Fitting a minibinder to the strands of an MpsC domain

How can a small helical protein cover a set of beta strands whose hydrophobic side chains lie among acidic and basic ones? Burying the former is generally favourable, while burying a charge without a partner is costly. That is the problem posed by this target, a bacterial Na+-translocating membrane potential-generating system MpsC domain-containing protein. Every structure and binding effect described here is computed, not measured.

Target sequence: MKNSIPRGEAEHQISQAIIRFEQEYMGRGPEEVRTVIFDDIIFVRLKGVLTPAEKQLANTEDNQKGRSLIKQVRQELLEKARPLLERIIIDITGCEIVSLHTDISIATGERVIIFTLVRALKFNA

Starting binder, 73 residues: SNKELIEVLIEIKGIPAIDFLLEEATDGSLEELGEVAKEYVDNEEGTDDDVAKVSVILEFIRAEIERRRRERQ

The two are predicted to dock like this:
């Protein structure tokens, strides 16, 4: 039921799939995921992505080094998992991916993932 | 809705998400996002703080549109 589902259902399915991905691949499910589809862009915001161990490391006396290390590890894990993330989006939307951009804030425990698609998605109302 | 993206953008604190969007958006998408942001501000669709944040986002969108115009010259 790819290209014929409502926008809100597609956004919900993406959010649920991202939660499962974070639990299984990153070791902790986020506290909240919000997905917004806008033309050929899928914008995903995650809150509460850090594990207790990562929070402890980020709060060391030399928090710049700890935060840099966590960010580096998270970036490597995401890069290895990129094909899985792209497959998730393709399976739900029926649309191929042009690019995937992501960043994480260790200070706030937020992550953003932005997918750019080969075409704008069309949805039923 | 188109306004949902604006709402998420004003909630993000630790990531410069607008910068990523400005890099990736087509001219058409950028124009549409600017229209949504302008409507939000004109209609005062949130708290005073939220409207102020959207006003800043609108300024970034307009600046990027102008930057792209200059690059075509």
């Amino acid at each position: 039921m790819k290209n014929s589902i409502p926008r809100g259902e597609a956004e919900h399915q993406i959010s649920q799939a991202i939660i499962r991905f974070e639990q299984e691949y990153m070791g902790r499910g986020p506290e909240e995921v919000r997905t917004v589809i806008f033309d050929d862009i899928i914008f995903v915001r995650l809150k509460g992505v850090l594990t207790p161990a990562e929070k402890q490391l980020a709060n060391t006396e030399d928090n710049q080094k700890g935060r840099s290390l966590i960010k580096q590890v998270r970036q490597e894990l995401l890069e290895k998992a990129r094909p899985l993330l792209e497959r998730i989006i393709i399976d739900i939307t029926g649309c191929e991916i042009v690019s995937l951009h992501t960043d994480i804030s260790i200070a706030t425990g937020e992550r953003v993932i932005i997918f750019t698609l080969v075409r704008a998605l069309k949805f039923n109302a | 809705s188109n306004k949902e993206l604006i709402e998420v953008l004003i909630e993000i604190k630790g990531i410069p998400a607008i910068d990523f969007l400005l890099e990736e958006a087509t001219d058409g998408s950028l124009e549409e996002l600017g229209e949504v942001a302008k409507e939000y501000v004109d209609n005062e669709e949130g708290t005073d703080d939220d409207v102020a944040k959207v006003s800043v986002i609108l300024e970034f969108i307009r600046a990027e549109i102008e930057r792209r115009r200059r690059e075509r010259q």

Each trial mutates the template, meaning the best design so far, and is compared with it. Residues belong to the binder unless identified as the target's.

Trial 1. E4, in helix 1, touches target V36 and lies near the like charge of target E11. S29, in helix 3, hydrogen-bonds to target D39. E4->L with S29->Q: keep or toss?

Result: Toss; predicted binding worsens greatly. The binder cannot be placed reliably, so no contacts show which mutation is responsible.

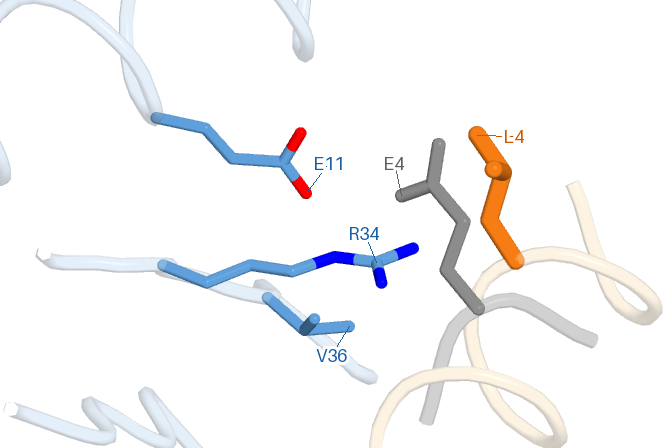
E4->L overlaid on the template's pose, with the old side chain gray, the new one orange, and target E11, R34 and V36 blue. Here and below, any dashes link polar atoms that lie close in one sampled model; only those that persist from model to model count as bonds in the text.

Trial 2. In the loop after helix 1, G14 makes a backbone hydrogen bond to target E110, and I15 nestles against target D103 to S105 and E110 to V112. E24, in helix 2, hydrogen-bonds to target S99, H101 and T116. Would passing over E4->V, G14->S, I15->F and E24->H together mean missing a better binder?

Result: No; predicted binding declines steeply, and no dependable pose emerges. Crowding at the loop is plausible, but the mutations cannot be separated.

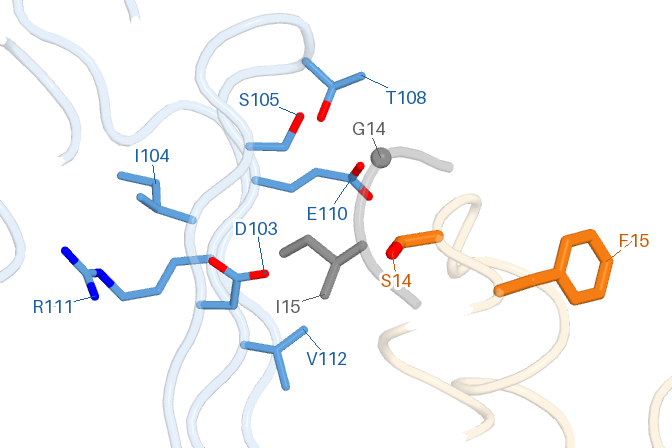
I15->F and G14->S overlaid on the template's pose, near target D103, S105, E110 and V112.

Trial 3. What verdict does E4->K earn, reversing the charge beside target E11?

Result: Neutral; predicted binding is about flat, and the template stays. K4 forms a salt bridge with target E11 and still touches target V36. Elsewhere, L21 reaches target I114 and S29 bonds to target D40, while G14 loses its backbone bond. The gains and losses may cancel.

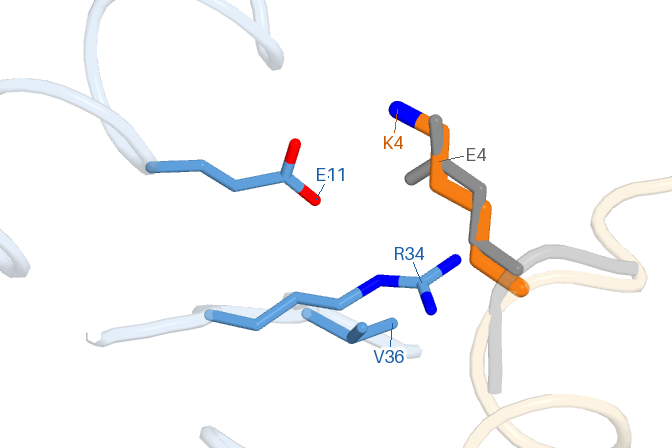
E4->K with target E11, R34 and V36.

Trial 4. Imagine the template with only G14->N, at the loop residue bonded to target E110. How would its affinity compare?

Result: Predicted affinity is far lower, with no trustworthy placement. Glycine fits tight spaces and allows unusual backbone angles, and this loop probably needs one property or both.

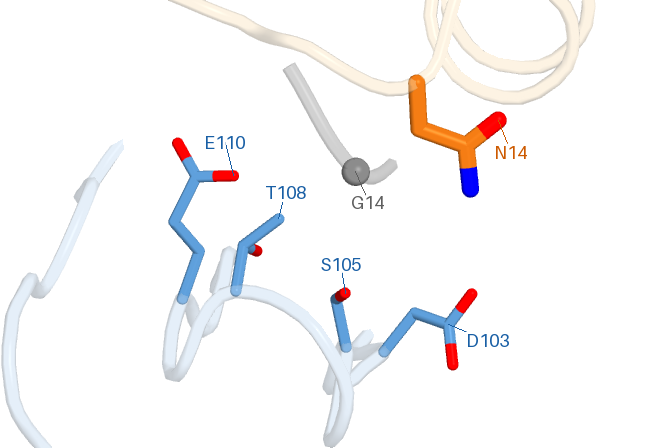
G14->N overlaid on the template's pose, near target D103, S105, T108 and E110.

Trial 5. Loop residue K13 makes a backbone hydrogen bond to target E110, and E24 bonds to target S99, H101 and T116. What do K13->R and E24->A do to binding?

Result: They strengthen predicted binding, and both enter the template. R13 keeps the backbone bond, while A24 only grazes target H101, I114 and T116. E23 now meets target H101, S29 bonds to target D40, and N2 draws away from target F38. Perhaps the glutamate's hydrogen bonds do not repay the cost of taking its charge out of water, though neither mutation is isolated here.

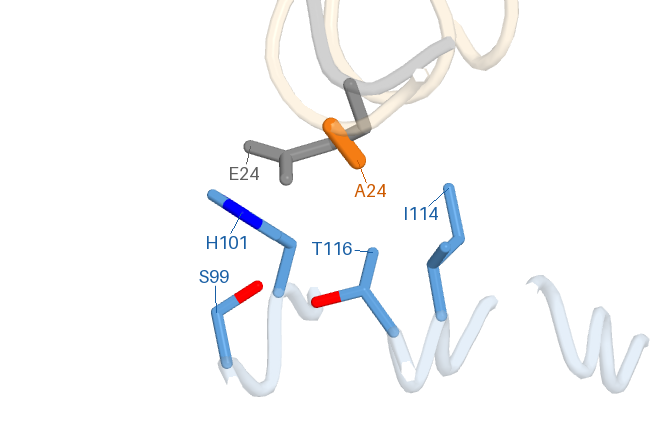
E24->A with target S99, H101, I114 and T116.

Trial 6. L5, in helix 1, lies against target F38 and F43, and L33, in helix 3, against target F38. E23 touches target H101, and S29 bonds to target D39 and D40. How would L5->H, E23->D, S29->A and L33->A change engagement with the target?

Result: They greatly weaken predicted engagement, leaving the pose uncertain. Removing leucine cover from the aromatic rings is a likely contributor, as is losing the serine hydroxyl.

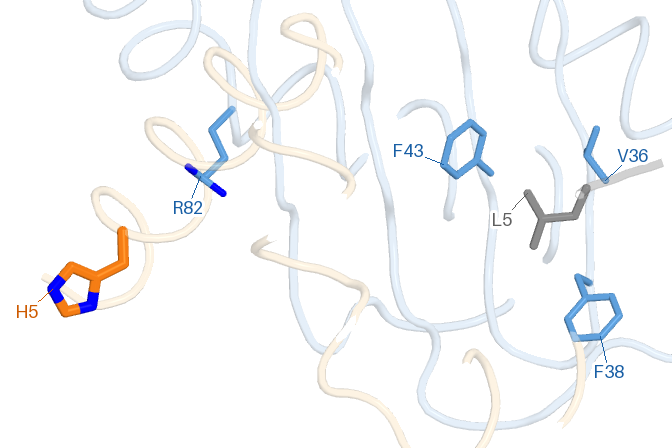
L5->H overlaid on the template's pose, near target V36, F38 and F43.

Trial 7. E32, in helix 3, rests on target F38, close to the similarly negative target D39. E32->K: keep or toss?

Result: Keep; predicted binding improves, and K32 joins the template. It retains the contact with target F38 and forms a salt bridge with target D39, so turning repulsion into attraction probably explains the gain. Elsewhere, E4 pairs with target R34 and T26 bonds to target D40.

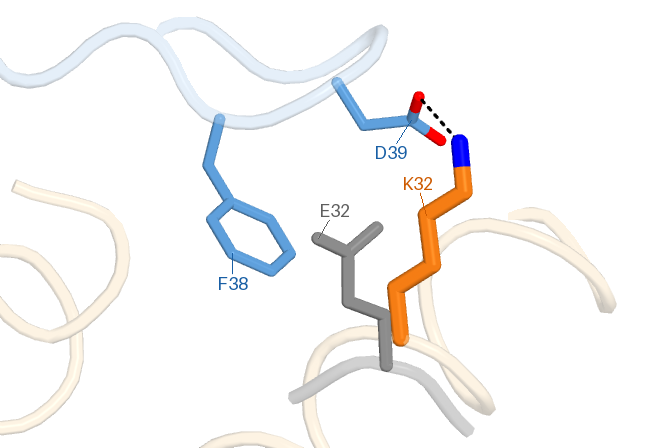
E32->K with target F38 and D39.

Trial 8. In the current template, R13 only brushes target E110. Would skipping the reversion R13->K mean missing a better binder?

Result: Yes; it is predicted to bind better and is carried forward. K13 restores the backbone bond to target E110, and A24 gains one to target T116. Lysine may let the loop settle more comfortably. This also suggests that E24->A supplies the gain in trial 5.

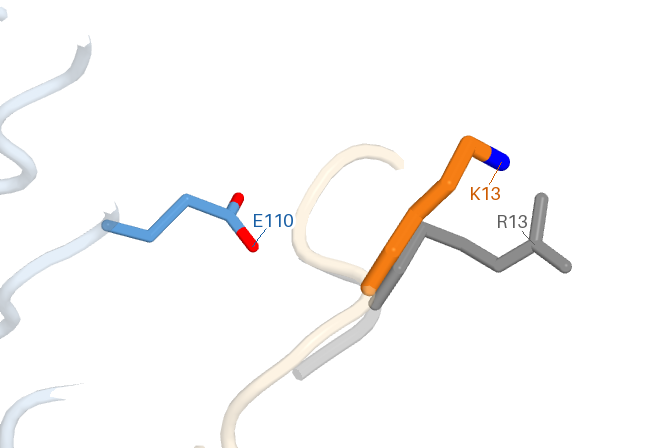
R13->K with target E110.

Trial 9. In helix 2, A17 touches target F43, and L21 touches target I41 and I114. S29 sits against target D39 to I41, and L33 against target F38. What is the verdict on A17->M, L21->M, S29->T and L33->F?

Result: Strongly unfavourable; predicted binding goes down, and the binder has no well-defined position. Longer or bulkier side chains may overfill the interface, but none can be singled out.

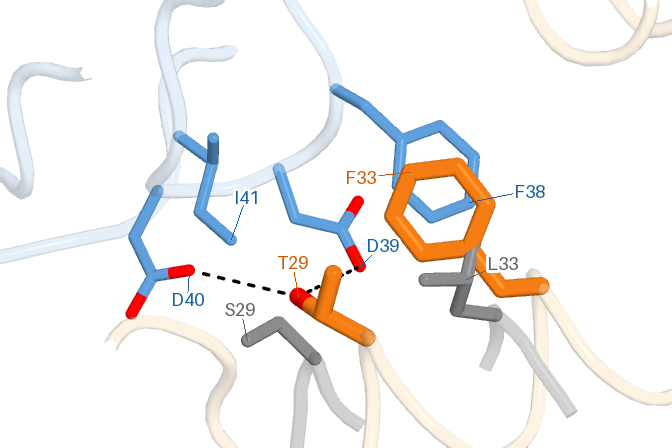
S29->T and L33->F with target F38, D39, D40 and I41.

Trial 10. E4 now forms a salt bridge with target R34 while remaining near target E11, and E23, in helix 2, leans on target H101. Imagine changing only E4->K and E23->K. How would affinity compare?

Result: Predicted affinity is comparable, so the template stands. K4 pairs with target E11 in place of target R34, apparently an even trade, and K23 scarcely reaches target H101.

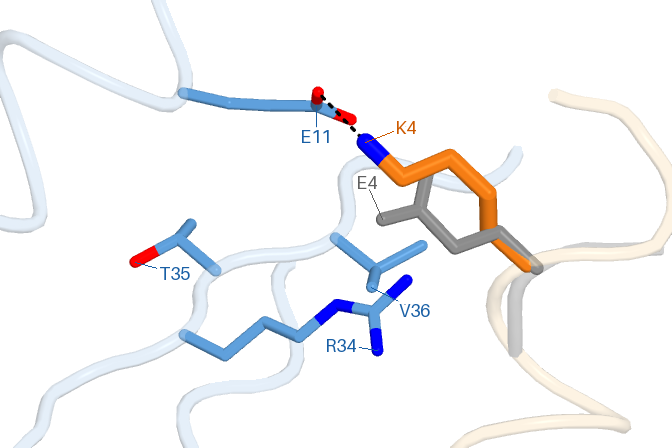
E4->K with target E11, R34, T35 and V36.

Trial 11. V8, in helix 1, fits among target R34, F43 and R45. E23 and A24 touch target H101, A24 also meets target I114 and T116, and S29 bonds to target D40. What do V8->R, E23->G, A24->L and S29->N do to binding?

Result: They weaken predicted binding severely, and no credible arrangement is found. R8 would bring positive charge beside the target's arginines, and glycine could loosen helix 2, although the other mutations may contribute too.

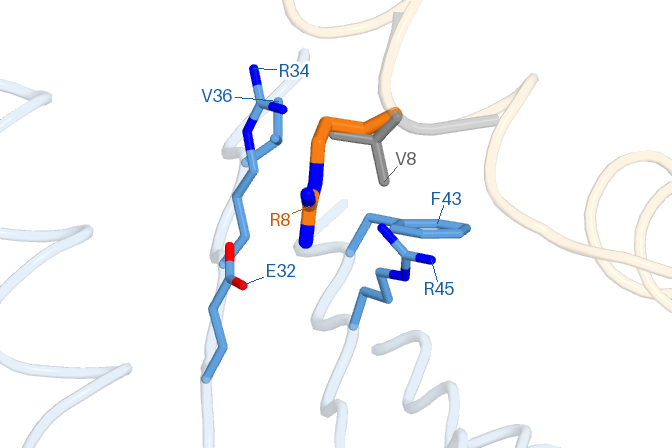
V8->R overlaid on the template's pose, near target R34, F43 and R45.

Trial 12. Among the loop residues, K13 bonds to target E110, P16 skims target D103, and T26 bonds to target D40. A17 touches target F43. How would K13->E, P16->S, A17->I and T26->I change engagement?

Result: Predicted engagement is much weaker, and the binder shifts. E13 makes its backbone bond to target S105, S16 has no lasting contact, I17 lies against target V112 and I114, and I26 holds target D40 through packing and a backbone bond. Binder E11 loses its backbone bond to target R45, and I12 leaves target F43. Extra bulk at position 17 might drive the shift, but it is not tested alone.

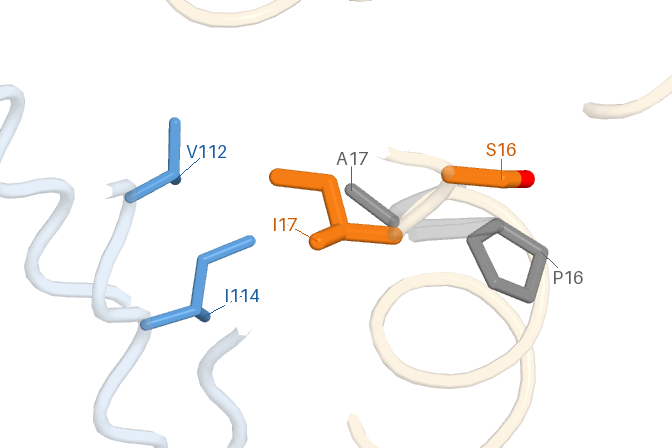
A17->I and P16->S near target V112 and I114, with the old binder overlaid on the new pose.

Trial 13. N2, just before helix 1, lightly touches target F38, while L5 covers target F38 and F43. N2->L with L5->Y: keep or toss?

Result: Toss; predicted binding is far worse, with no reliable pose. Tyrosine may be too large or polar for the leucine's place. That would fit trial 6, though both trials include other mutations.

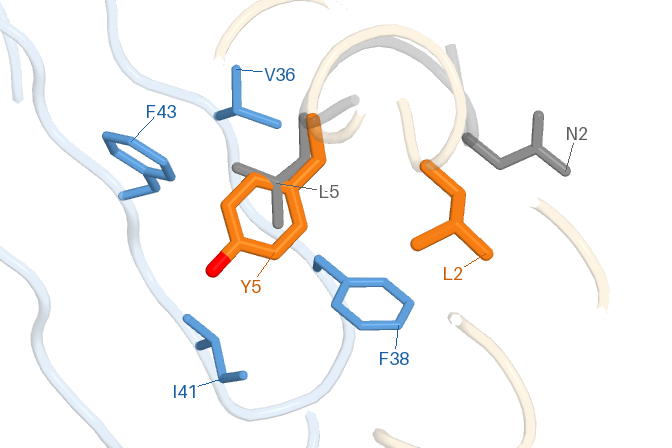
L5->Y and N2->L with target V36, F38, I41 and F43.

Trial 14. E23 rests against target H101. Would leaving the single mutation E23->K off the panel mean missing a better binder?

Result: No; it is predicted to bind about the same, and E23 stays. K23 makes only glancing contact with target H101, so this position seems to contribute little, in agreement with trial 10.

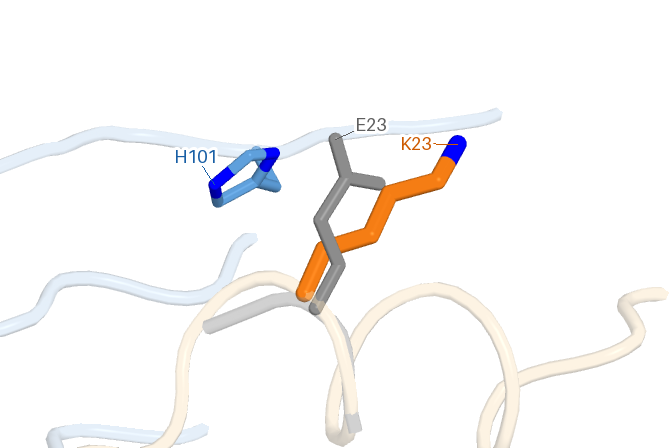
E23->K with target H101.

Trial 15. E4 touches target V36 and pairs with target R34, close to target E11. What verdict does E4->D deserve?

Result: Neutral; predicted binding is roughly level, and the template is unchanged. The shorter D4 keeps the salt bridge and the contact with target V36, and no longer sits close to target E11. With both charges on offer nearby, this position appears to accept an acid or a base.

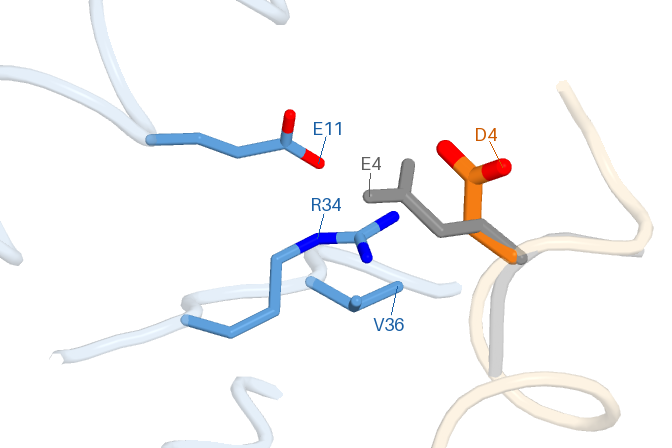
E4->D with target E11, R34 and V36.

Trial 16. E4 pairs with target R34, and binder E11, in helix 1, with target R34 and R45. In helix 2, F20 lies against target D103, and A24 meets target H101, I114 and T116. Imagine a version with E4->K, E11->D, F20->L and A24->H. How would its affinity compare?

Result: Predicted affinity is higher, and this becomes the template. K4 pairs with target E11, and D11 keeps the salt bridge and backbone bond to target R45. L20 contacts target H101, T102 and I114, while H24 hydrogen-bonds to target H101. L21 regains target F43, and E23 leaves target H101. Since E4->K is neutral earlier, the gain more likely comes from the refitted helix 2 or from D11, but the credit cannot be divided.

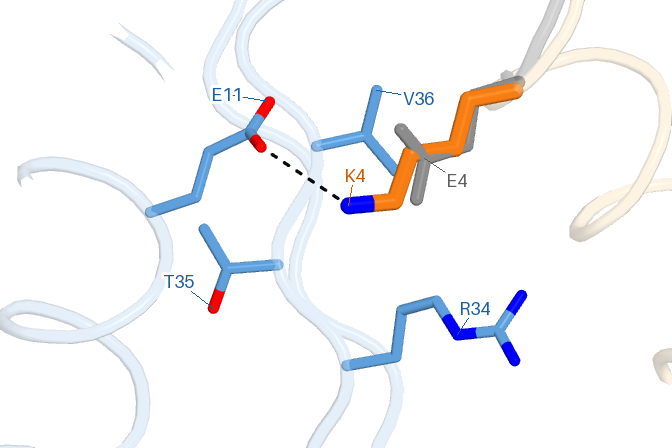
E4->K with target E11, R34, T35 and V36.

Trial 17. K4 pairs with target E11, and S29 tucks against target D39 and I41 while bonding to target D40. What do K4->D and S29->R do to binding?

Result: They weaken predicted binding. D4 pairs with target R34 but lies near target E11. R29 touches target F38 and I41 and forms a salt bridge with target D40, while T26 loses its bond to that aspartate and L21 leaves target F43. Aspartate at position 4 is tolerated in trial 15, so the bulky arginine is the likelier cause.

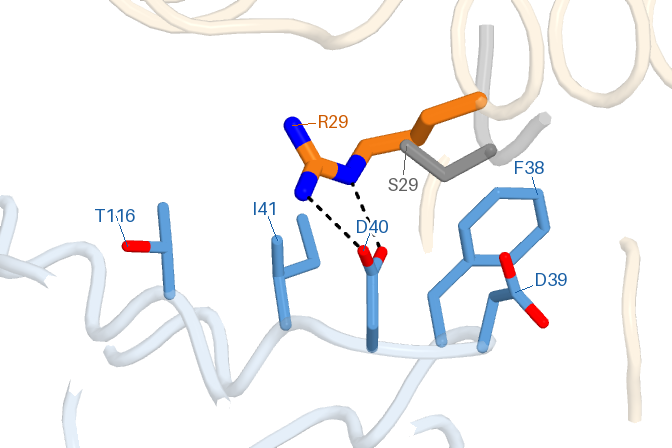
S29->R with target F38, D39, D40 and I41.

Trial 18. V8 contacts target R34, F43 and R45, and L21 contacts target I41, F43 and I114. Loop residue A25 just reaches target I41, and L33 lies on target F38. How would V8->E, L21->I, A25->L and L33->H change engagement?

Result: They weaken predicted engagement greatly. E8 forms salt bridges with target R34 and R45, and I21, L25 and H33 all touch target F38. However, positions 8 and 9 both lose target F43, and T26 loses its bond to target D40. The new charge pairs apparently cannot make up for disturbed packing around the aromatic rings.

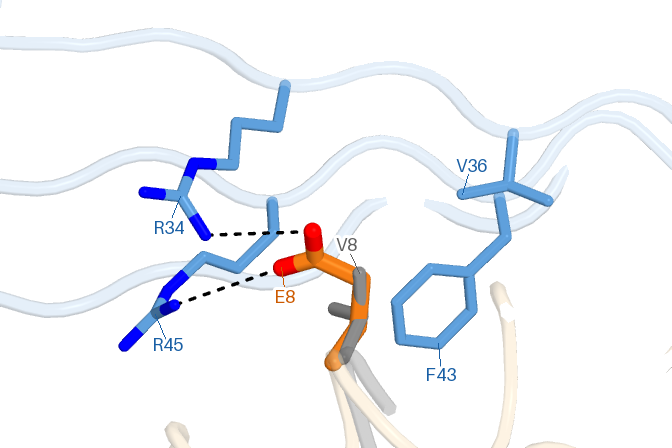
V8->E with target R34, V36, F43 and R45.

The best design in the series is that of trial 16. It differs from the start by E4->K, E11->D, F20->L, E24->H and E32->K, has a confidently modelled interface, and is predicted to bind far better.

Final sequence: SNKKLIEVLIDIKGIPAIDLLLEHATDGSLEKLGEVAKEYVDNEEGTDDDVAKVSVILEFIRAEIERRRRERQ

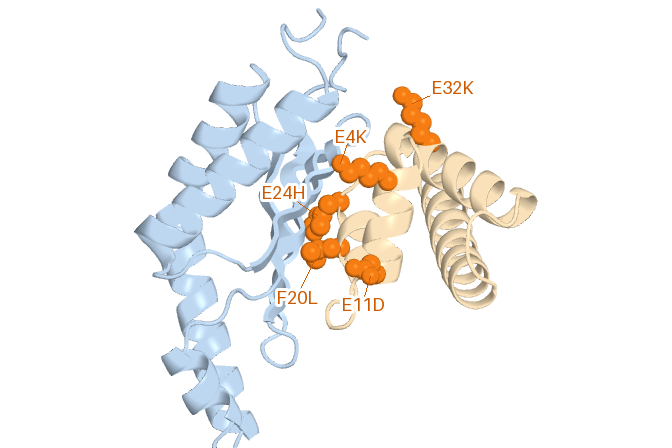
The final complex, with the target pale blue, the binder pale orange, and side chains that differ from the start as orange spheres.

What does this target want from a binder? The predictions favour modestly sized aliphatic side chains over target F38, I41 and F43, supplied by L5, V8, L9, I12, A17, L21 and L33. Variants that put extra bulk or polarity into this group fare much worse, though each carries several mutations. In the loop beside target E110, they favour glycine at 14 and lysine over arginine at 13, with I15 lying across the neighbouring strands.

Around that core, the predictions favour a positive side chain at 32 facing target D39, and the best design keeps an acid at 11 facing target R45. Near target H101 it uses leucine at 20 and histidine at 24, where alanine also appears preferable to glutamate. Small hydroxyl side chains at 26 and 29 seem to suit target D40, while positions 4 and 23 tolerate either charge. The predictions argue against replacing the loop glycine, crowding position 29, or gaining a salt bridge at the expense of the packing around target F43.